# A nanobody's CDR3 against an HTH hxlR-type domain

The target was an HTH hxlR-type domain-containing protein from Bacteroidota, possibly a single domain of it. All structures and binding effects described here were predicted, not measured.

Target sequence: MKTTISCPLHYTMSLIGTKWKPLVLFHLLDGPLRSGVLQKKVPEISNKMFTQTVRELEKDGLVARKVYPVVPPKVEYKLTSRGLSLKDILKGLDQWGENDLKQ

Starting nanobody: DVQLVESGGGLVQAGGSLRVSCAASGRTSSINSMGWFRQAPGKEREFVAAIRWSDGSTYYADSVKGRFTISRDSAKNTVYLQMNSLKPEDTAVYYCAATEWRATNAYREEELYDYWGQGTQVTVSS

Computed backbone of the complex, before any changes:
């Protein structure tokens, strides 16, 4: 997609540039998580916003979703290869925040 | 616990056609997509084609578009790969794969697939 190419960072932010998307992606770096567990790792996120966030990440090919046919239904998310390619970026943001908070 | 069994491989002349099939058994109701990968001697395994089980949407590697067709028989939990206009470079072991993960534009990725068949040899002679 090359519709806005004055700055590649603009493209990146079009995919992950909301408050919630980097947080959800970050917590999936270590493997698949149950929907409820993933949501709890992002405190303050509403059920509606969590659902919208994972739906958009799936639409953009960054996460995959799995539904287990058990009672009650079990849903898991994981990063796709595209989502995992953001690993160093996400860890860098976390490290920058850790360093800045020490000040 | 999904099992995949390929069949239909063999020797065929260049320009010919061959159909391989893959039967799924076990907990097949959880499958979201099935596909085919292939591995030629000395090369990495590569994506060939996939079909989403819910709506029949299909995806193809550029190298096989227009020559190969993936289809399914939902009554038999079986997918097929019809390979037409075969070339010697299509020679490979063809692996069936299945995933319970729903994803957008990720069906080309080996890492999406949890279940794999043992493979069937396709040899295209010149």
């Amino acid at each position: 997609m090359k519709t806005t190419i004055s700055c590649p960072l603009h493209y990146t932010m079009s995919l992950i540039g909301t408050k919630w998307k980097p947080l959800v992606l970050f917590h999936l770096l270590d493997g698949p998580l149950r929907s409820g567990v993933l949501q709890k790792k992002v405190p303050e996120i509403s059920n509606k916003m969590f659902t919208q966030t994972v739906r958009e990440l799936e639409k953009d090919g960054l996460v995959a979703r799995k539904v287990y046919p058990v009672v009650p239904p079990k849903v898991e998310y994981k990063l796709t290869s595209r989502g995992l390619s953001l690993k160093d970026i996400l860890k860098g943001l976390d490290q920058w925040g850790e360093n800045d908070l020490k000040q | 616990d999904v099992q995949l069994v390929e069949s239909g491989g063999g020797l065929v002349q260049a320009g010919g056609s061959l159909r391989v099939s893959c039967a799924a058994s076990g907990r097949t109701s959880s499958i979201n997509s099935m596909g085919w990968f292939r591995q030629a001697p000395g090369k990495e395994r590569e994506f060939v084609a996939a079909i989403r089980w819910s709506d029949g949407s299909t995806y193809y590697a550029d190298s096989v578009k227009g020559r190969f067709t993936i289809s399914r028989d939902s009554a038999k939990n079986t997918v097929y790969l019809q390979m037409n206009s075969l070339k010697p470079e299509d020679t490979a072991v063809y692996y069936c794969a299945a995933t319970e993960w729903r994803a957008t534009n990720a069906y080309r990725e080996e890492e999406l697939y949890d279940y794999w068949g043992q493979g069937t040899q396709v040899t295209v002679s010149s």

Numbering runs sequentially along each chain, without an antibody scheme, and every replacement was in the nanobody.

The starting design sat on the target almost entirely through CDR3. W101 lay across the target's strand residues A64 to K66 and E76 to K78, while E100 formed a salt bridge with target K66. R102 and T104 reached the target helix bearing E58, and E109 and E111 hydrogen-bonded to target S81. Each mutant was compared with its parent, the best design up to that point.

## 1. L112N

L112 in CDR3 only grazed target A64 and K78. Computed binding went down with asparagine, and the parent was retained. The mutant could not be placed reliably, but a polar amide may have suited this spot less well than a hydrocarbon side chain.

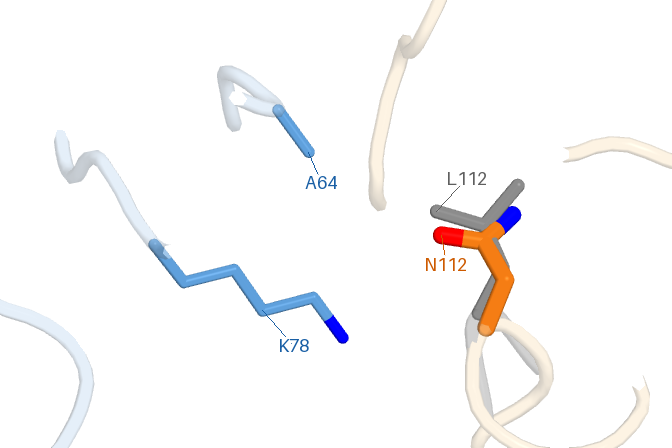
L112N near target A64 and K78, with the old side chain gray, the new one orange and target residues blue. Here and below, any dashes link polar atoms that lie close in one sampled model; the text counts only contacts that most of the models share.

## 2. R102G

R102 formed a salt bridge with target E58 and a backbone-to-backbone hydrogen bond with target R65, whose positive charge lay near its own. Glycine was predicted to destabilize the complex and was dropped. No dependable pose emerged; glycine's flexibility may have loosened the backbone pairing.

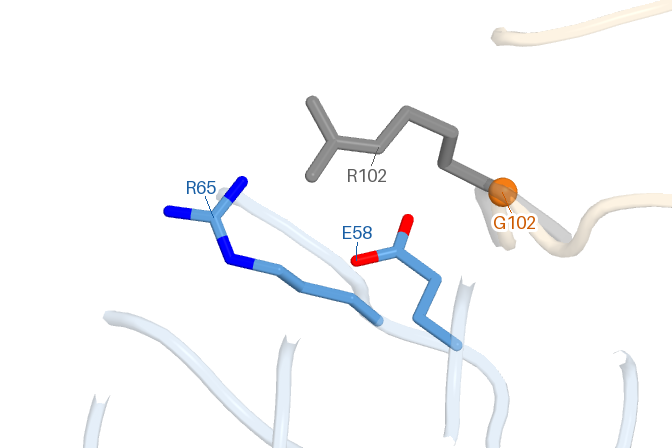
R102G beside target E58 and R65.

## 3. N32Y, R102E and E109D

N32 in CDR1 had no steady target contact, R102 lay by target E58 and R65, and E109 bonded to target S81. Together, the replacements were predicted to be helpful, and this mutant became the parent.

E102 kept the backbone bond and formed a salt bridge with target R65, although it faced the like charge of target E58. D109 preserved the bonds to target S81, and Y32 remained uninvolved. T104 gained a backbone-to-backbone bond with target E58, and L112 settled against target A64 and T80 as A106 left the latter. The loop may have seated better, but no single replacement could be credited.

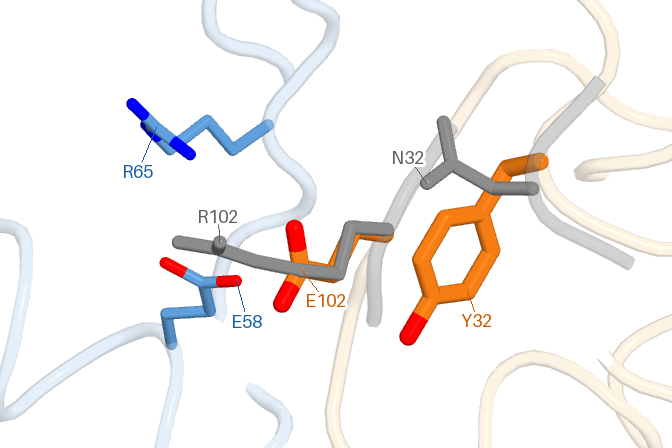
R102E and N32Y, with target E58 and R65.

## 4. S29D and D114W

S29 in CDR1 brushed target P69, and D114 in CDR3 brushed target K78. Computed binding went down sharply, so neither replacement was kept. The mutant had no reliable pose, and the faint original contacts did not explain so large a loss.

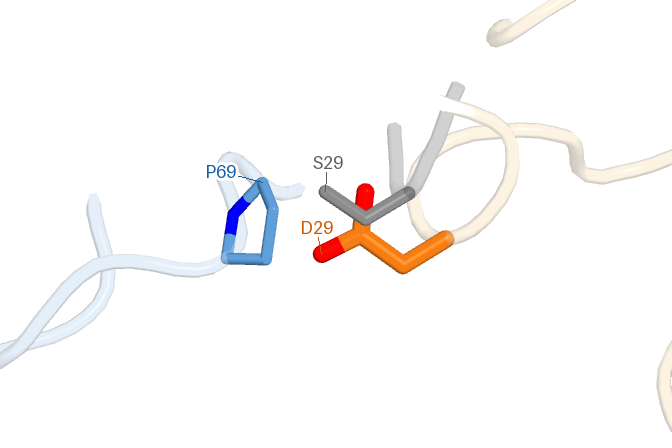
S29D near target P69.

## 5. L112D

In the parent, L112 rested against target A64, K78 and T80. Aspartate was predicted to be harmful, and leucine stayed.

D112 still touched target T80 but now hydrogen-bonded to target S81, while D109 lost its packing and backbone bond there. T104 also lost a bond to the backbone of target E58. The new carboxylate may have competed with D109, and like asparagine it probably could not replace leucine's nonpolar packing.

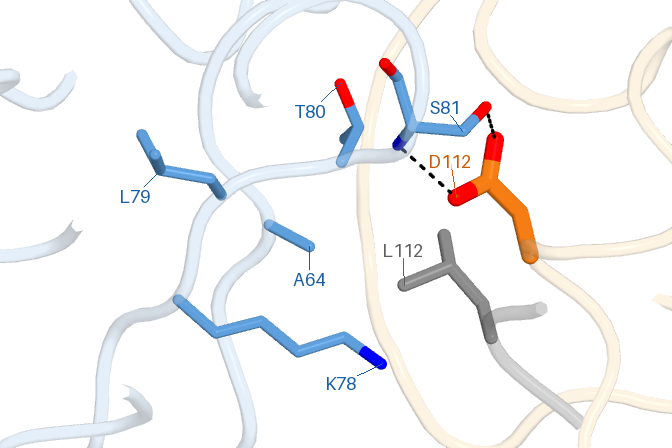
L112D among target A64, K78, T80 and S81.

## 6. D109N

D109 hydrogen-bonded to both the backbone and the side chain of target S81. Its neutral counterpart was predicted to destabilize the complex greatly and was not adopted.

N109 scarcely reached target S81, and T104 and L112 lost contacts too. Because the amide is nearly the same size, charge was the likely difference. Target S81 lay at the start of a helix, where exposed backbone NH groups commonly favor a carboxylate.

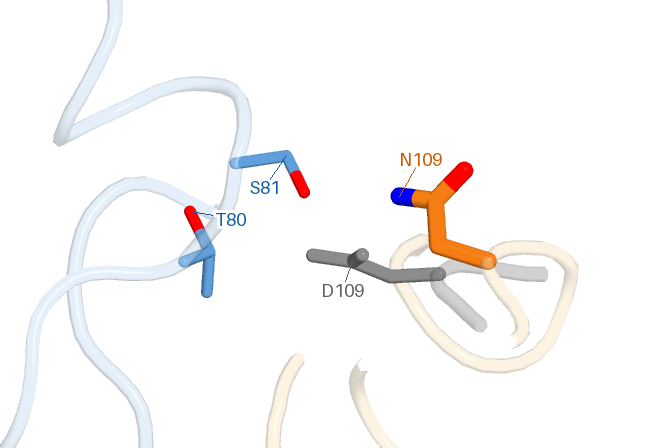
D109N beside target T80 and S81.

## 7. E102Y, A103S and L112F

E102 paired with target R65, A103 lay on target A64, and L112 contacted target A64, K78 and T80. Computed binding went down for the combination, leaving the parent in place.

Y102 kept the backbone bond and leaned on target R65 without a salt bridge. S103 and F112 made only glancing contacts, while T104 and D109 each lost a bond to the target's backbone. The aromatic rings may have displaced the loop, though the individual effects were not separated.

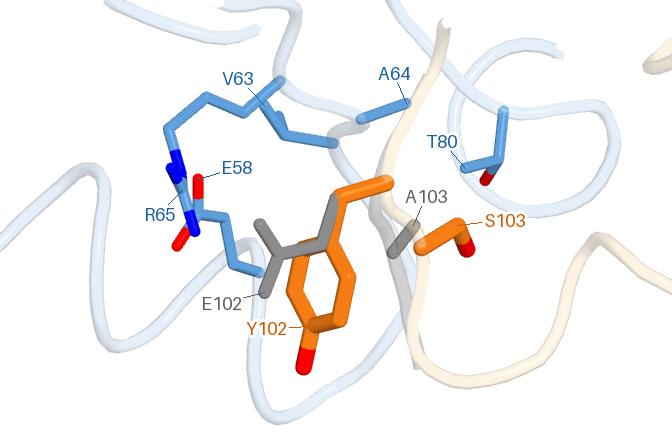
E102Y and A103S near target E58, A64, R65 and T80.

## 8. A103Y and T104L

A103 touched target A64, and T104 hydrogen-bonded to the backbone of target E58 and K59. The pair was predicted to be very harmful and was discarded. No trustworthy pose was found. Crowding and loss of the threonine hydroxyl were both plausible causes.

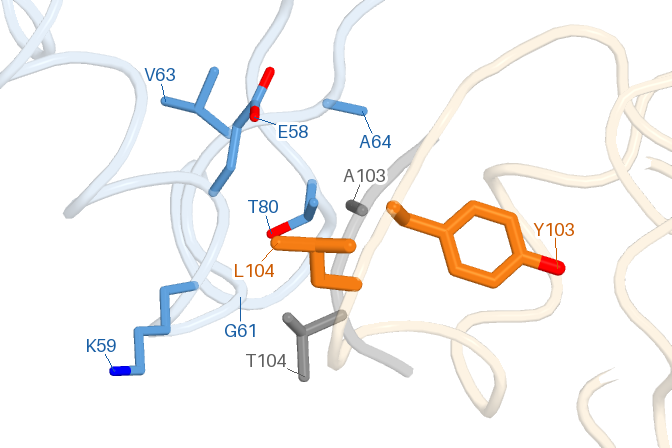
T104L and A103Y near target E58, K59 and A64.

## 9. A103S

A103 offered only a methyl group to target A64. On its own, serine was predicted to stabilize the complex, and it was carried forward.

S103 kept that packing and added hydrogen bonds to the backbone of target E58 and V63. Its small hydroxyl apparently reached polar groups that alanine could not satisfy. This suggested that the loss in mutant 7 arose from the accompanying replacements or their interplay with serine.

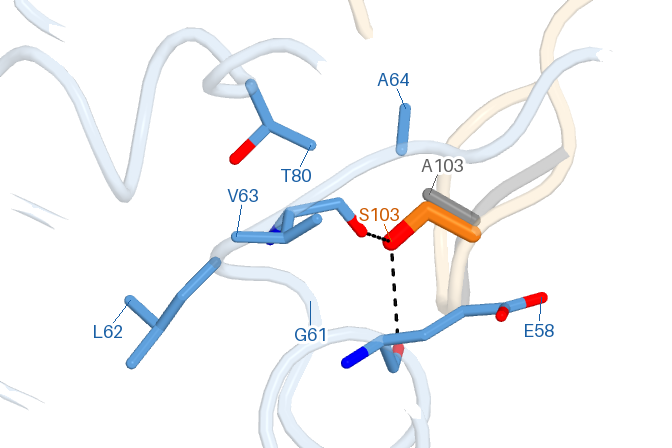
A103S among target E58, V63 and A64.

## 10. R52I and E102R

R52 in CDR2 had no steady target contact. In this parent, E102 bonded to the backbone of target R65 and lay near target E58, but no longer showed its salt bridge. Computed binding went up, and both replacements entered the parent.

I52 made no steady contact either. R102 kept the backbone bond and exchanged one like-charged neighbor, target E58, for another, target R65. These contacts did not explain the gain, which could have come from either position.

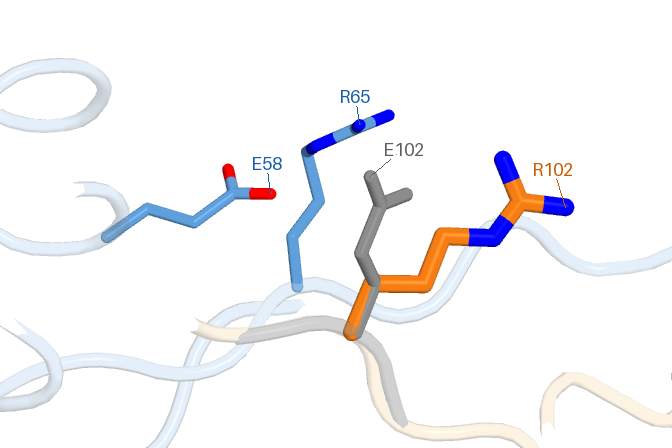
E102R beside target E58 and R65.

## 11. D109G and D114W

D109 held target S81, while D114 lightly touched target K66. The mutant was set aside after computed binding went down steeply. It could not be positioned with confidence. Losing the carboxylate at 109 was a plausible cause, but D114W had also been part of the large loss in mutant 4.

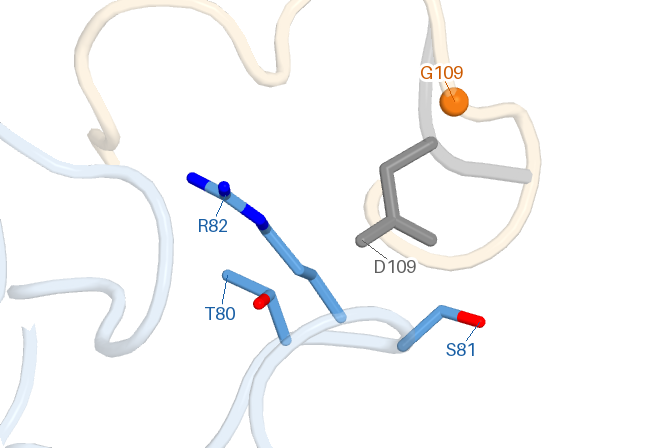
D109G near target T80, S81 and R82.

## 12. E100D, D109I and D114Y

E100 formed a salt bridge with target K66, D114 grazed the same lysine, and D109 bonded to target S81. These replacements were predicted to destabilize the complex severely, and none was kept. The pose was uncertain. Isoleucine could not reproduce aspartate's side-chain hydrogen bonds, although the other changes may also have contributed.

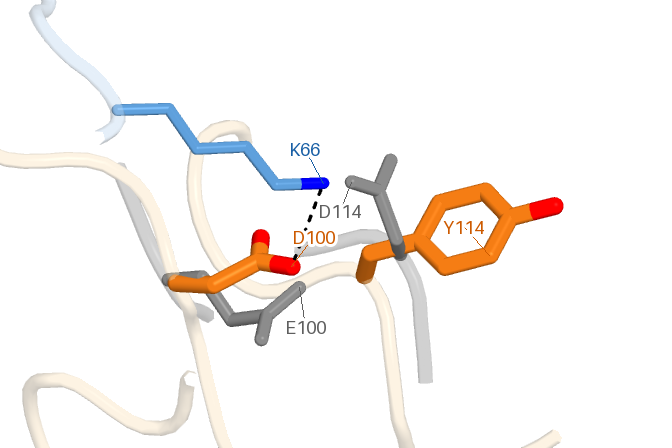
E100D and D114Y with target K66.

## 13. S29D, E100D and S103N

S29 skimmed target P69, E100 paired with target K66, and S103 bonded to the backbone of target E58 and V63. The set was predicted to be strongly harmful, so the parent stood.

D29 had no steady contact, and D100 kept the salt bridge. N103 lost serine's hydrogen bonds, and neighboring T104 lost bonds to target E58 and K59. This pointed to a poor fit for the larger amide, without isolating it.

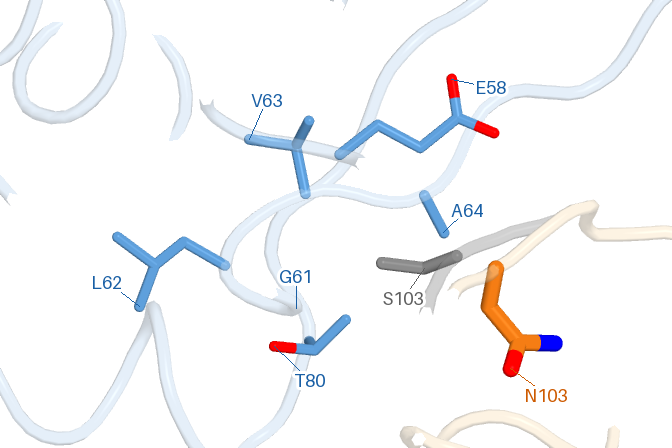
S103N among target E58, V63 and A64.

## 14. R108K and Y113A

Neither R108 nor Y113, both in CDR3, contacted the target steadily. Replacing them was predicted to stabilize the complex, and the mutant became the parent.

K108 and A113 made no steady contacts either, but E111 gained a backbone hydrogen bond and a salt bridge with target K78, along with packing against target S81. One or both replacements probably acted indirectly, through the shape of the loop.

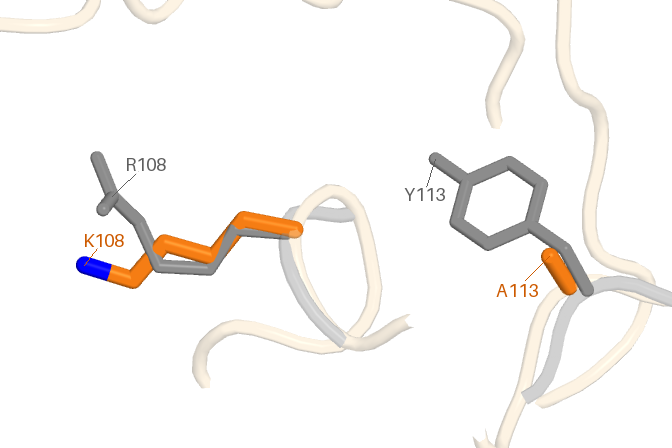
R108K and Y113A, with no target residue close enough to be drawn.

## 15. S30E, S103D and D109S

S30 in CDR1 grazed target V67 and P69, S103 bonded to target E58 and V63, and D109 bonded to target S81. Computed binding went far down, and the parent was retained.

With no reliable pose, the cause remained open. Aspartate at 103 would be a poor partner for backbone carbonyls, and serine at 109 lacked the charge that seemed to matter there.

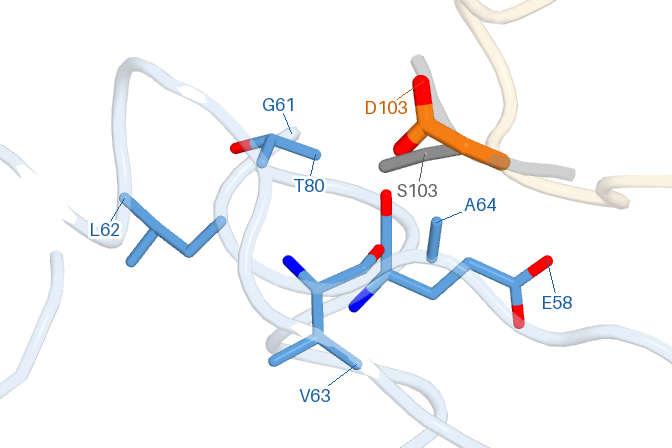
S103D near target E58, V63 and A64.

## 16. T104R and L112F

T104 bonded to the backbone of target E58 and K59, and L112 nestled against target A64, K78 and T80. The larger pair was predicted to be very harmful and was not carried forward.

R104 kept the backbone bond to target E58 and lay along target K59 and D60, but approached the positive charge of target R82. F112 retained only target T80. Although E111 gained hydrogen bonds to target S81, D109 lost its own, and S103 lost its bond to target E58. Bulk, repulsion or both may have shifted the loop.

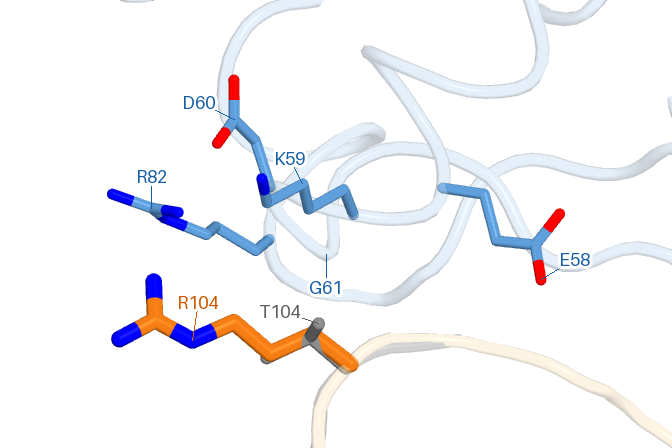
T104R near target E58, K59, D60 and R82.

## 17. S103Y

S103 lay against target A64 and bonded to the backbone of target E58 and V63. Tyrosine was predicted to destabilize the complex greatly, so serine remained.

Y103 spread over target E58, G61, A64 and T80, but serine's hydrogen bonds disappeared, as did the salt bridge from E111 to target K78. Broader packing apparently could not make up for the lost polar fit.

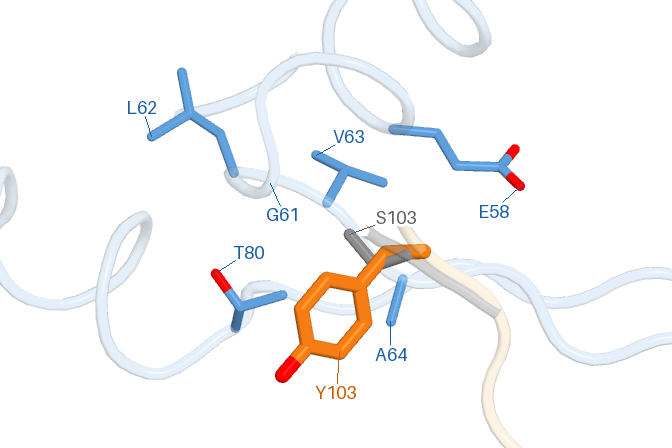
S103Y among target E58, G61, V63, A64 and T80.

## The resulting design

The best design overall was mutant 14, which carried N32Y, R52I, A103S, R108K, E109D and Y113A, with position 102 restored to arginine. Its computed binding was far better than that of the starting design, and its interface was predicted with confidence.

Final nanobody: DVQLVESGGGLVQAGGSLRVSCAASGRTSSIYSMGWFRQAPGKEREFVAAIIWSDGSTYYADSVKGRFTISRDSAKNTVYLQMNSLKPEDTAVYYCAATEWRSTNAYKDEELADYWGQGTQVTVSS

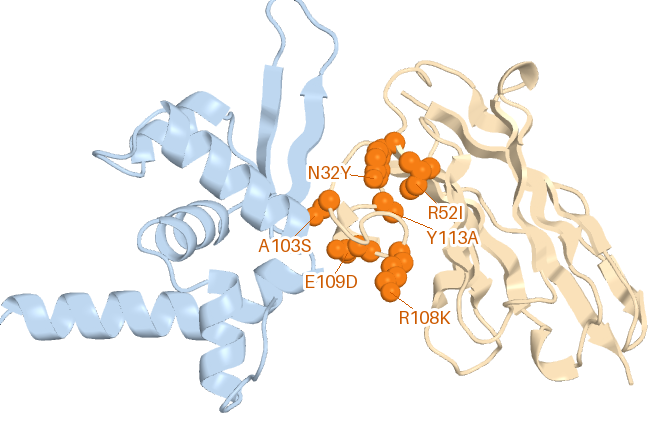
The whole final complex, with the target pale blue, the nanobody pale orange and side chains that differ from the start as orange spheres.

## What this target wanted from a binder

The predictions favored a CDR3 that covered the target's strands and hydrogen-bonded to its exposed backbone. W101 supplied a broad aromatic surface, although it was never varied. Acidic E100 and D114 paired with target K66, and E111 with target K78. Position 102 bonded to target R65 through its backbone and accommodated either arginine or glutamate.

The clearest predicted preferences were for a small hydroxyl at 103, a carboxylate at 109 facing target S81, and leucine at 112 against target A64, K78 and T80. Threonine at 104 suited the backbone of target E58 and K59, though it was replaced only in combinations.

The predictions argued against glycine at 102, bulk at 103, loss of charge at 109 and polar residues at 112. Large side chains at 104 and aromatics at 112 or 114 appeared only in unfavorable combinations, making them suspect. Residues without target contacts also deserved attention, since changing them could raise computed binding, probably by altering how the loop sat.